# Mutating a nanobody against CsgH

The target is CsgH, a curli-like amyloid fiber formation chaperone from Oxalobacteraceae.

Target sequence: MMAADANLQVWLDTQANMGQTLLVPYVKTVTDRQINFRLDVIQRGSGGTSRISQQGLVKAMAKAPTSLGRVALGVQGNSECSIELELKENGAELGVYHFDCPR

Starting nanobody, numbered sequentially along the chain: QVQLQESGGGLVQAGGSLRLSCAASGTTFRPPLMGWYRQAPGKEREFVATINKLGFTRYADSVKGRFTISRDNAKNTVYLQMNSLKPEDTAVYYCAVIRSGRGVFSGNPDYWGQGTQVTVSS

Folding the sequences together gives this model.
């Protein structure tokens, strides 16, 4: 749990899954809200650079965790990656969140 | 423990340029996200720019196109090139390290420098 807004909690859930790492961002809000999200994952390693971008609109019900997309990454040795989550509501910026990649 | 040392501030006329530097130190340290924030007298500290270890950047709308953030990972140093400066850019500029899960705009960076004054005269 890594909250940055008084009315908004944002975190990243990670799990190993069949030779991949599954990344699932979540948000929890105080009130019902509709949130536009953009998830960007850039991975750079010996095999080159890959970028996964995912976006959508979710209805976050008050006090209930709501997932903000889902990205699976292949396991790569000696890779670096960047995970960034941007949240908006009605065109207004709610926040940008940076996450370390799971090891 | 991370220590941050800013430099490069000063007095400049509107339309001028300044380049700020911030060196981060600590044992075997490569911060994932570094950035600049600023605070004008009587105002809240605000986000200016960030850069991650892969070079991905983000800017506040008020500085986009005028300021450029860059980073030398070998030196753990971040730079802010400020062009076309305006009196509204007058502030103390703080270097920061932002750890995983923190909000860039409204979060509390884990480490701040002591700040460097930038004053833009009209």
């Amino acid at each position: 749990m890594m909250a940055a807004d008084a009315n908004l909690q944002v975190w990243l859930d990670t799990q190993a899954n069949m030779g991949q790492t599954l990344l699932v961002p979540y948000v929890k809000t105080v009130t019902d809200r509709q949130i536009n999200f953009r998830l960007d994952v850039i991975q750079r390693g010996s095999g080159g650079t890959s970028r996964i971008s995912q976006q959508g609109l979710v209805k976050a019900m008050a006090k209930a965790p709501t997932s903000l997309g889902r990205v699976a990454l292949g396991v790569q040795g000696n890779s670096e990656c960047s995970i960034e989550l941007e949240l908006k509501e009605n065109g207004a910026e709610l926040g940008v969140y940076h996450f370390d990649c799971p090891r | 423990q991370v220590q941050l040392q800013e430099s490069g501030g000063g007095l400049v006329q509107a339309g001028g340029s300044l380049r700020l530097s911030c060196a981060a130190s600590g044992t075997t340290f490569r911060p994932p996200l570094m950035g600049w924030y600023r605070q004008a007298p009587g105002k809240e500290r605000e986000f200016v720019a960030t850069i991650n270890k892969l070079g991905f950047t983000r800017y506040a709308d008020s500085v986009k196109g005028r300021f450029t953030i860059s980073r030398d990972n070998a030196k753990n140093t971040v730079y802010l090139q400020m062009n076309s400066l305006k009196p509204e850019d007058t502030a103390v500029y703080y270097c920061a390290v932002i750890r995983s899960g923190r909000g860039v705009f409204s979060g509390n960076p884990d480490y701040w420098g002591q700040g460097t004054q930038v004053t833009v005269s009209s």

Every structure and binding outcome described here is a computational prediction, not a measurement.

## 1. Pro32 to Gly and Arg102 to Lys

The first variant changes the nanobody's Pro32 to Gly in CDR1 and Arg102 to Lys in CDR3, and it ranks higher than the starting design. Before and after, position 32 only grazes the target's His98 and Asp100, and position 102 brushes its Val96, Tyr97 and His98. Glycine loosens the backbone and lysine keeps a long, positive side chain, but the contacts explain neither the gain nor which mutation supplies it. Both carry forward in the running best.

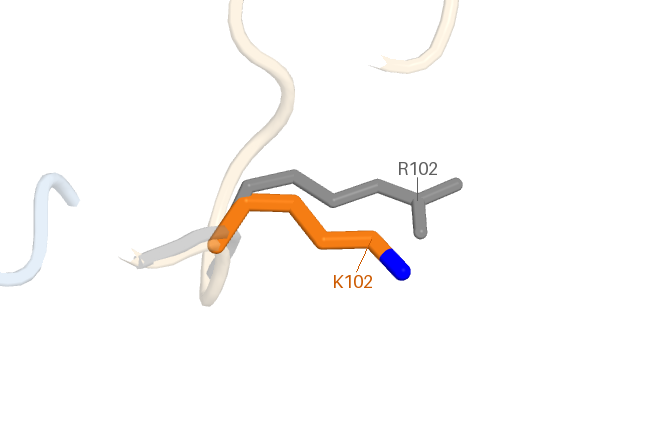
Arg102 to Lys, with the old side chain in gray and the new in orange; target residues, blue in these close-ups, are too distant to appear here. Each close-up shows one of several predicted models, with close polar atoms joined by dashes; a bond that most other predictions lack is treated as absent in the text.

## 2. Leu54 to Gly

With Leu54 to Gly in CDR2, predicted affinity falls sharply. The leucine nestles among the target's Ile42, Arg44, Glu80, Cys81 and Ser82, and makes a backbone hydrogen bond to Arg44. With glycine, the model cannot place the nanobody reliably. Leucine probably serves as an anchor, covering a patch of strand surface that glycine would leave bare.

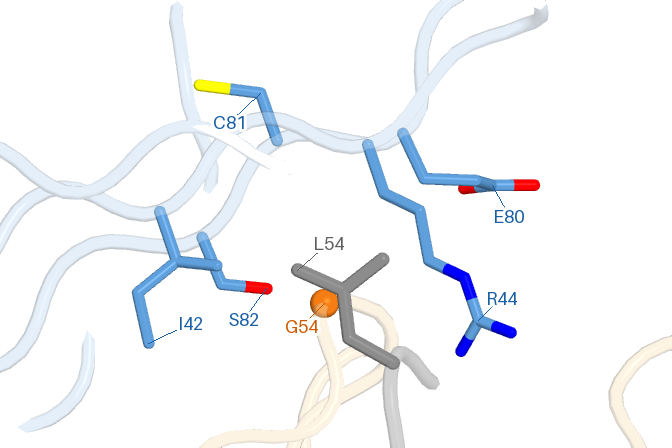
Leu54 to Gly beside the target's Ile42, Arg44, Glu80, Cys81 and Ser82.

## 3. Arg30 to His and Gly103 to Trp

Pairing Arg30 to His in CDR1 with Gly103 to Trp in CDR3 gives a poorer predicted binder. Arg30 forms a salt bridge with the target's Glu80, while the shorter, mostly neutral histidine finds no lasting partner. Gly103 only skims the target's Val96 and Tyr97, and tryptophan spreads across both, plus Ala4, Asp5 and Gly95.

The extra contact does not rescue the pair. The lost bridge may be the cost, or the bulky ring may strain the loop. Neither mutation is kept.

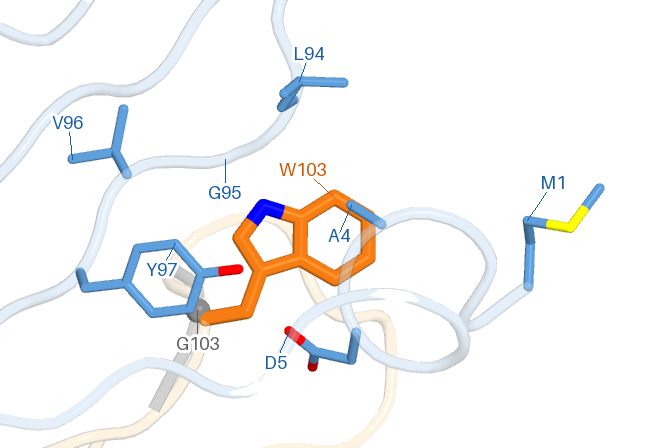
Gly103 to Trp, with target residues including Ala4, Asp5, Gly95, Val96 and Tyr97.

## 4. Arg99 to Ser

Changing Arg99 to Ser in CDR3 leaves computed binding about the same. Both residues make only glancing contact with the target's His98, which suggests that the long, charged side chain adds little in this design. The running best retains arginine.

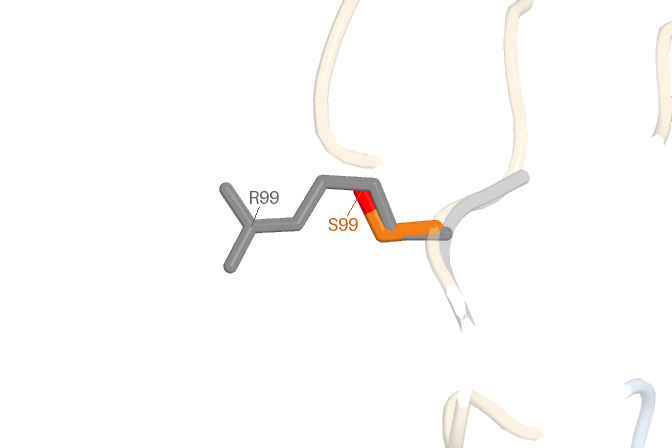
Arg99 to Ser, with no target residue near enough to be drawn.

## 5. Arg58 to Ser and Gly101 to Pro

This variant combines Arg58 to Ser in CDR2 with Gly101 to Pro in CDR3, and it ranks far lower. In the running best, Arg58 forms a salt bridge with the target's Glu84 and rests against Val96. Gly101 shares a backbone-to-backbone hydrogen bond with the target's His98.

The variant has no trustworthy docked structure, and either mutation could be responsible. Serine lacks arginine's reach and charge, while proline restricts the backbone and has no amide hydrogen to donate.

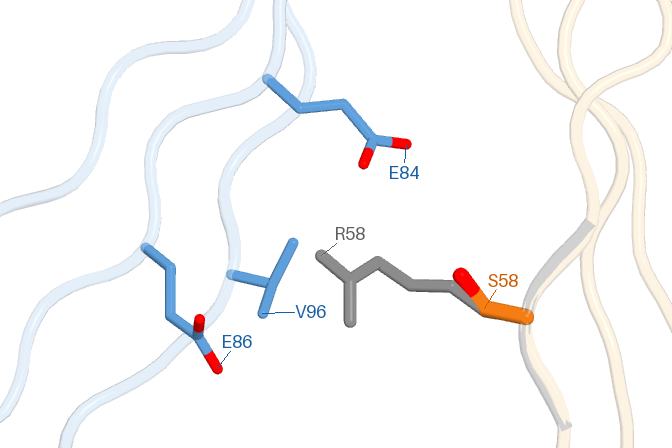
Arg58 to Ser, overlaid on the earlier design's pose, with the target's Glu84, Glu86 and Val96.

## 6. Gly101 to Asp and Gly103 to Leu

Two CDR3 mutations, Gly101 to Asp and Gly103 to Leu, make the nanobody much less likely to bind, by the model. No dependable binding position emerges. The glycines normally lie along the target strand from Val96 to His98, with Gly101 bonded to its backbone. Side chains may crowd this approach or disfavor the loop's shape, and aspartate could also be repelled by the target's Asp100. The two mutations cannot be judged separately.

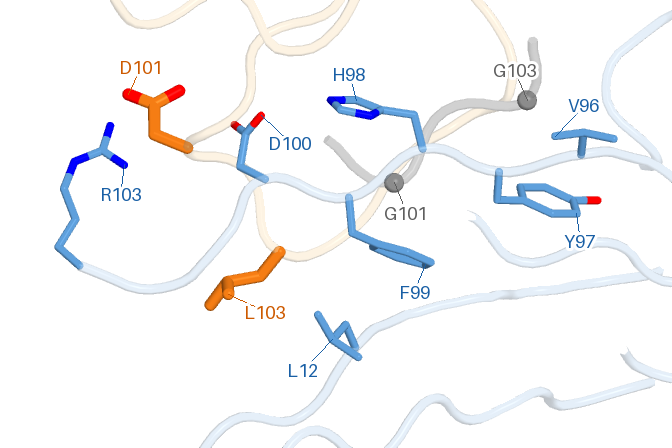
Gly101 to Asp and Gly103 to Leu, overlaid on the earlier design's pose, with target residues including Val96, Tyr97, His98, Phe99 and Asp100.

## 7. Ser100 to Arg

Computed binding goes down steeply with Ser100 to Arg in CDR3. The serine sits against the target's Phe99 and Asp100 and hydrogen-bonds to the Asp100 backbone. Arginine might seem a natural partner for that aspartate, yet the model cannot settle on a complex. The site appears to suit a small polar group close to the backbone more than a long, charged one.

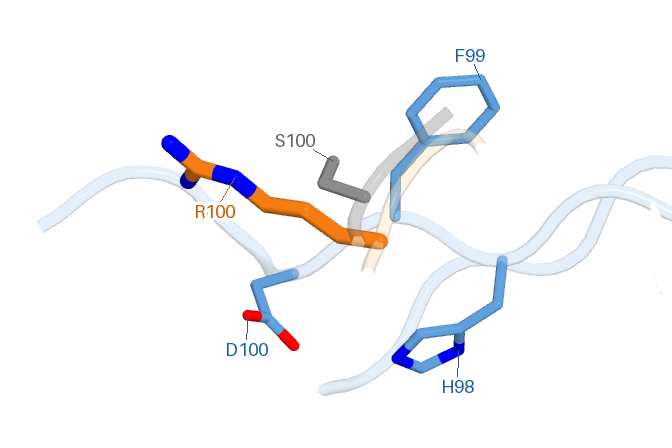
Ser100 to Arg near the target's His98, Phe99 and Asp100.

## 8. Lys53 to Arg

Lys53 to Arg in CDR2 yields a better predicted binder. Lysine hardly reaches the target's Glu80, whereas arginine lies against it and forms a salt bridge. The charge is the same, so the gain likely comes from arginine's longer reach and its flat guanidinium group, which pairs well with a carboxylate. This variant becomes the running best.

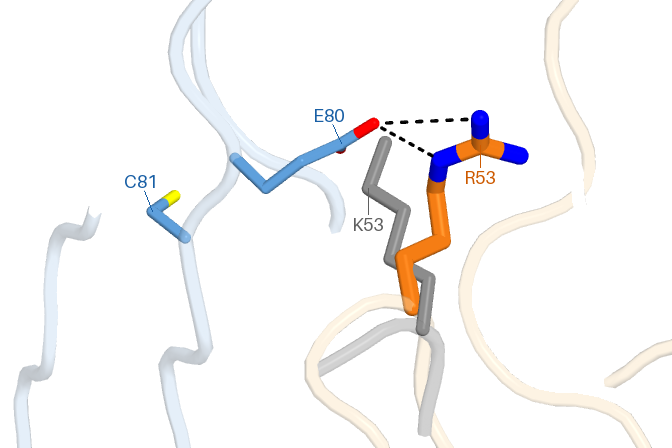
Lys53 to Arg beside the target's Glu80 and Cys81.

## 9. Ile98 to Thr

When the nanobody's Ile98 changes to Thr in CDR3, the design ranks far lower. Isoleucine has only slight contact with the target's His98 and Asp100, and threonine holds none consistently. So small a difference does not explain so large a drop. One possibility is that the hydrophobic isoleucine supports the shape of CDR3 from within.

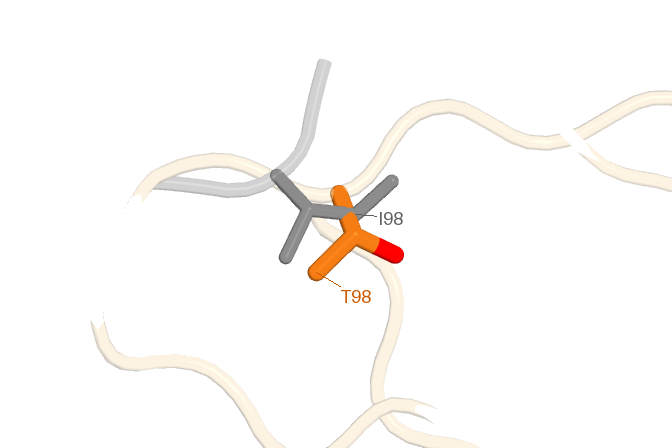
Ile98 to Thr, with no target residue within drawing range.

## 10. Arg58 to Tyr

Predicted affinity falls with Arg58 to Tyr in CDR2. Tyrosine stays against the target's Val96 but trades the salt bridge with Glu84 for hydrogen bonds to Glu86 and Glu93. Elsewhere, the nanobody's Asn52 gains a hydrogen bond to Glu84 and its Phe105 meets the target's Gly95, while Arg53 loses its close packing with Glu80.

Neutral hydrogen bonds may be poor compensation for removing a positive charge from this acidic patch. The running best is unchanged.

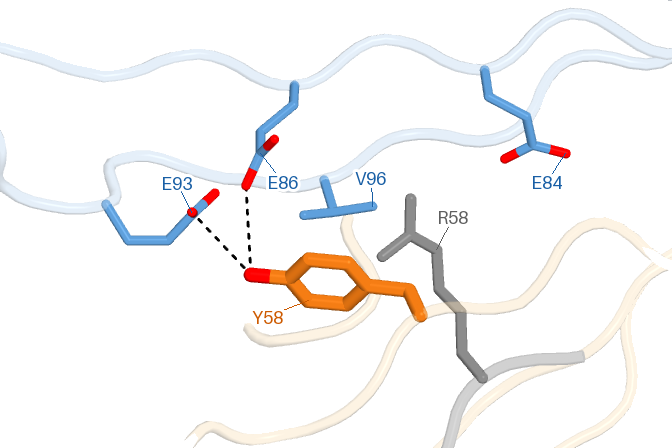
Arg58 to Tyr among the target's Glu84, Glu86, Glu93 and Val96.

## 11. Ser100 to Arg, with Arg53 in place

Ser100 to Arg returns, now in the design carrying Arg53, and this variant ranks lower than the running best. Serine here contacts the target's Phe99 and hydrogen-bonds to both the backbone and side chain of Asp100. Arginine gives these up and merely brushes His98.

The nanobody's Ile98 moves against the target's His98, and its Arg99 gains a backbone hydrogen bond with Asp100, but these evidently do not make up the difference. The penalty is milder than in variant 7, though the predictions prefer serine both times.

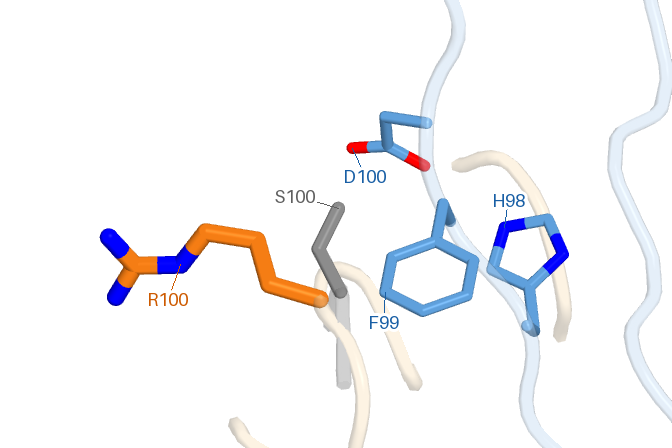
Ser100 to Arg in the Arg53 design, with the target's His98, Phe99 and Asp100.

## 12. Leu33 to Arg and Asn52 to Glu

Together, Leu33 to Arg in CDR1 and Asn52 to Glu in CDR2 produce a much poorer predicted binder. Arg33 keeps leucine's contact with the target's His98 and adds a salt bridge to Glu84. Glu52 keeps asparagine's hydrogen bond to the target's Ser82 and also bonds to and leans on His98. The nanobody's Phe56 gains contact with Asp40 and Glu84, and its Arg58 bridges to Glu86.

However, Glu52 puts a negative charge close to the target's Glu84. That repulsion, or the cost of burying new charges, may outweigh the added contacts, though neither mutation is tested alone.

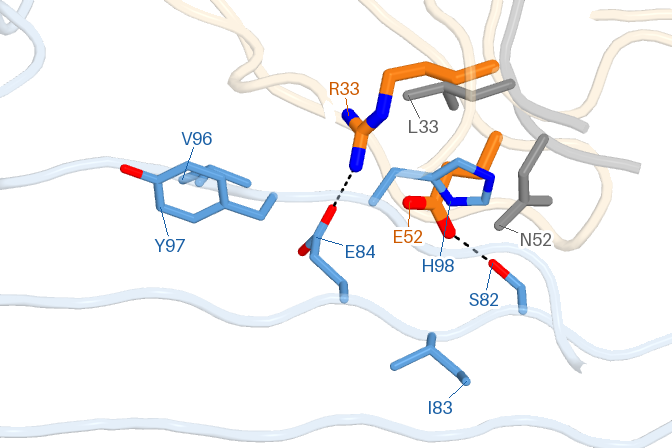
Leu33 to Arg and Asn52 to Glu, with target residues including Ser82, Glu84 and His98.

## 13. Lys102 to Thr

With Lys102 to Thr in CDR3, the nanobody is far less likely to bind, by the model. Both residues lightly touch the target's Val96, Tyr97 and His98, but the nanobody as a whole shifts on the target. The local contacts offer no clear cause. Threonine's branch next to the backbone may reshape the loop, or the lost positive charge may matter.

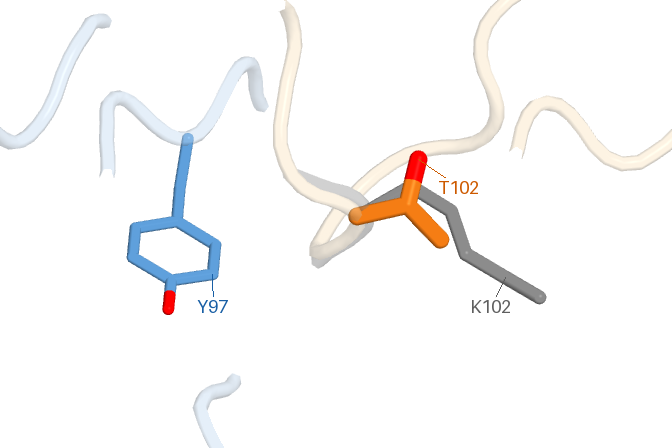
Lys102 to Thr near the target's Tyr97.

## 14. Phe56 to Lys and Arg58 to Tyr

This variant makes two CDR2 mutations, Phe56 to Lys and Arg58 to Tyr, and predicted affinity rises substantially. Phe56 rests on the target's Ile42, while Lys56 forms a salt bridge with Glu84. Tyr58 gives up arginine's bridge and its contact with Val96, and hydrogen-bonds to Glu84.

Other contacts adjust as well. The framework's Asn73 hydrogen-bonds to the target's Glu80, Arg99 settles against its Asp100, and Lys102 gains a backbone hydrogen bond with its His98. Leu54 loses its backbone bond to the target's Arg44, and Phe105 leaves Val96.

Arg58 to Tyr alone ranks lower in variant 10, so adding Lys56 reverses the result, probably by restoring a positive partner for Glu84. Whether Lys56 would help without Tyr58 is untested. Both enter the running best.

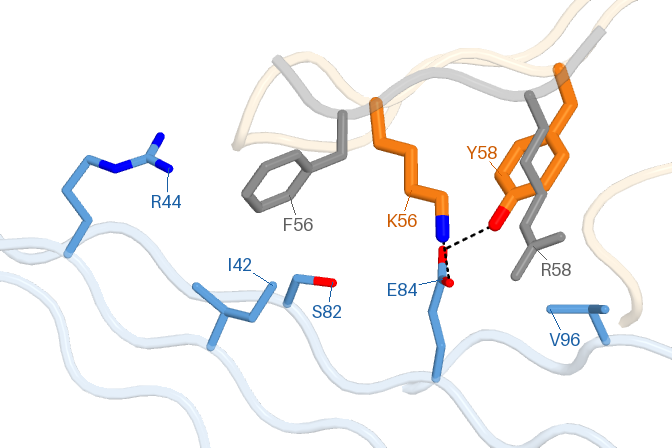
Phe56 to Lys and Arg58 to Tyr, with the target's Ile42, Arg44, Ser82, Glu84 and Val96.

## 15. Asn108 to Arg

Asn108 to Arg in CDR3 sends computed binding down sharply. Asparagine just grazes the target's Met2, and arginine makes no persistent contact. The nanobody's Arg99 also loses its packing with the target's Asp100. These modest changes do not account for the size of the drop, which may reflect an altered loop shape.

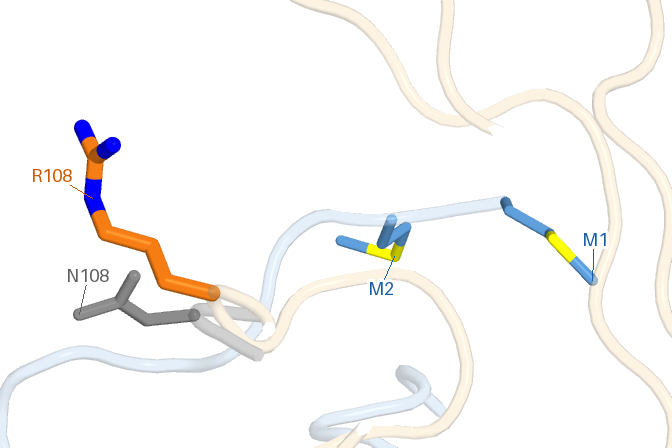
Asn108 to Arg near the target's Met1 and Met2.

## 16. Gly107 to Val

After Gly107 to Val in CDR3, the design ranks about level with the running best. Neither residue engages the target consistently, and there seems to be room for valine. The packing between the nanobody's Arg99 and the target's Asp100 disappears here too, so losing it is unlikely to explain variant 15 by itself. Glycine stays.

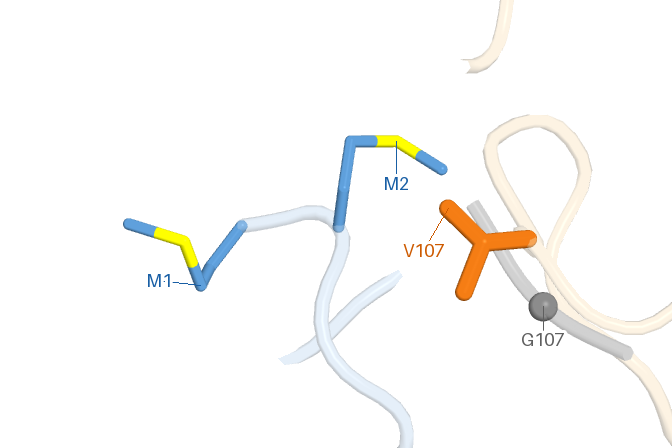
Gly107 to Val with the target's Met1 and Met2.

## 17. Leu54 to Phe and Lys102 to Gly

Combining Leu54 to Phe in CDR2 with Lys102 to Gly in CDR3 makes for a far poorer predicted binder. Phenylalanine touches the same target residues as leucine, and Gly102 preserves the backbone bond to the target's His98. The nanobody's Ser100 gains packing with the target's Asp100, while Arg99 loses it. The target's Glu80 also loses its salt bridge with Arg53 and its hydrogen bond with Asn73.

The larger ring may push those partners away from Glu80, but removing Lys102 is also costly in variant 13, so either mutation could be at fault. Neither is kept.

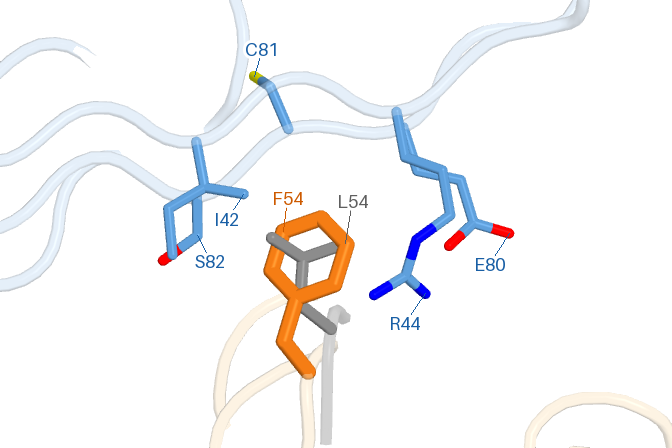
Leu54 to Phe against the target's Ile42, Arg44, Glu80, Cys81 and Ser82.

## The final design

The best design overall is variant 14, which carries Pro32 to Gly, Lys53 to Arg, Phe56 to Lys, Arg58 to Tyr and Arg102 to Lys. It ranks far higher than the starting nanobody, and the model is confident in its interface.

Final sequence: QVQLQESGGGLVQAGGSLRLSCAASGTTFRPGLMGWYRQAPGKEREFVATINRLGKTYYADSVKGRFTISRDNAKNTVYLQMNSLKPEDTAVYYCAVIRSGKGVFSGNPDYWGQGTQVTVSS

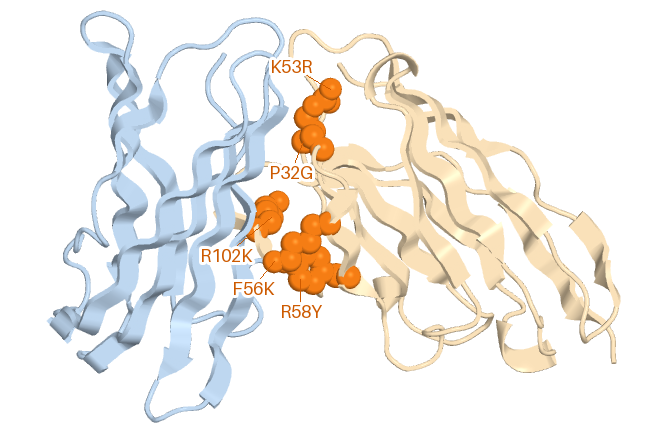
The whole final complex, with the target in pale blue, the nanobody in pale orange and the side chains that differ from the start as orange spheres.

## What CsgH wants from a binder

The predictions favor positive and hydrogen-bonding partners for the target's two central glutamates. Glu80 takes salt bridges from the nanobody's Arg30 and Arg53 and a hydrogen bond from Asn73, while Glu84 pairs with Lys56 and Tyr58. Between them, the neutral Asn52 bonds to the target's Ser82, and Leu54 supplies a medium-sized hydrophobic side chain for the patch around Ile42, Arg44 and Cys81.

Along the target's Val96 to Asp100, the predictions favor a close backbone fit. The nanobody's Gly101 and Lys102 bond to the backbone of His98, Val104 to that of Val96, and the small, polar Ser100 to that of Asp100, while Leu33 lies against His98. Ile98, Lys102 and Asn108 appear worth keeping even though their side chains contribute little visible contact. Positions 99 and 107 each tolerate the one substitution tried.

The predictions disfavor stripping the side chain from position 54, putting arginine at 100, and leaving Glu84 without a positive partner. Replacing the glycines at 101 and 103 or placing an acid near Glu84 also looks risky, although that evidence comes only from paired mutations.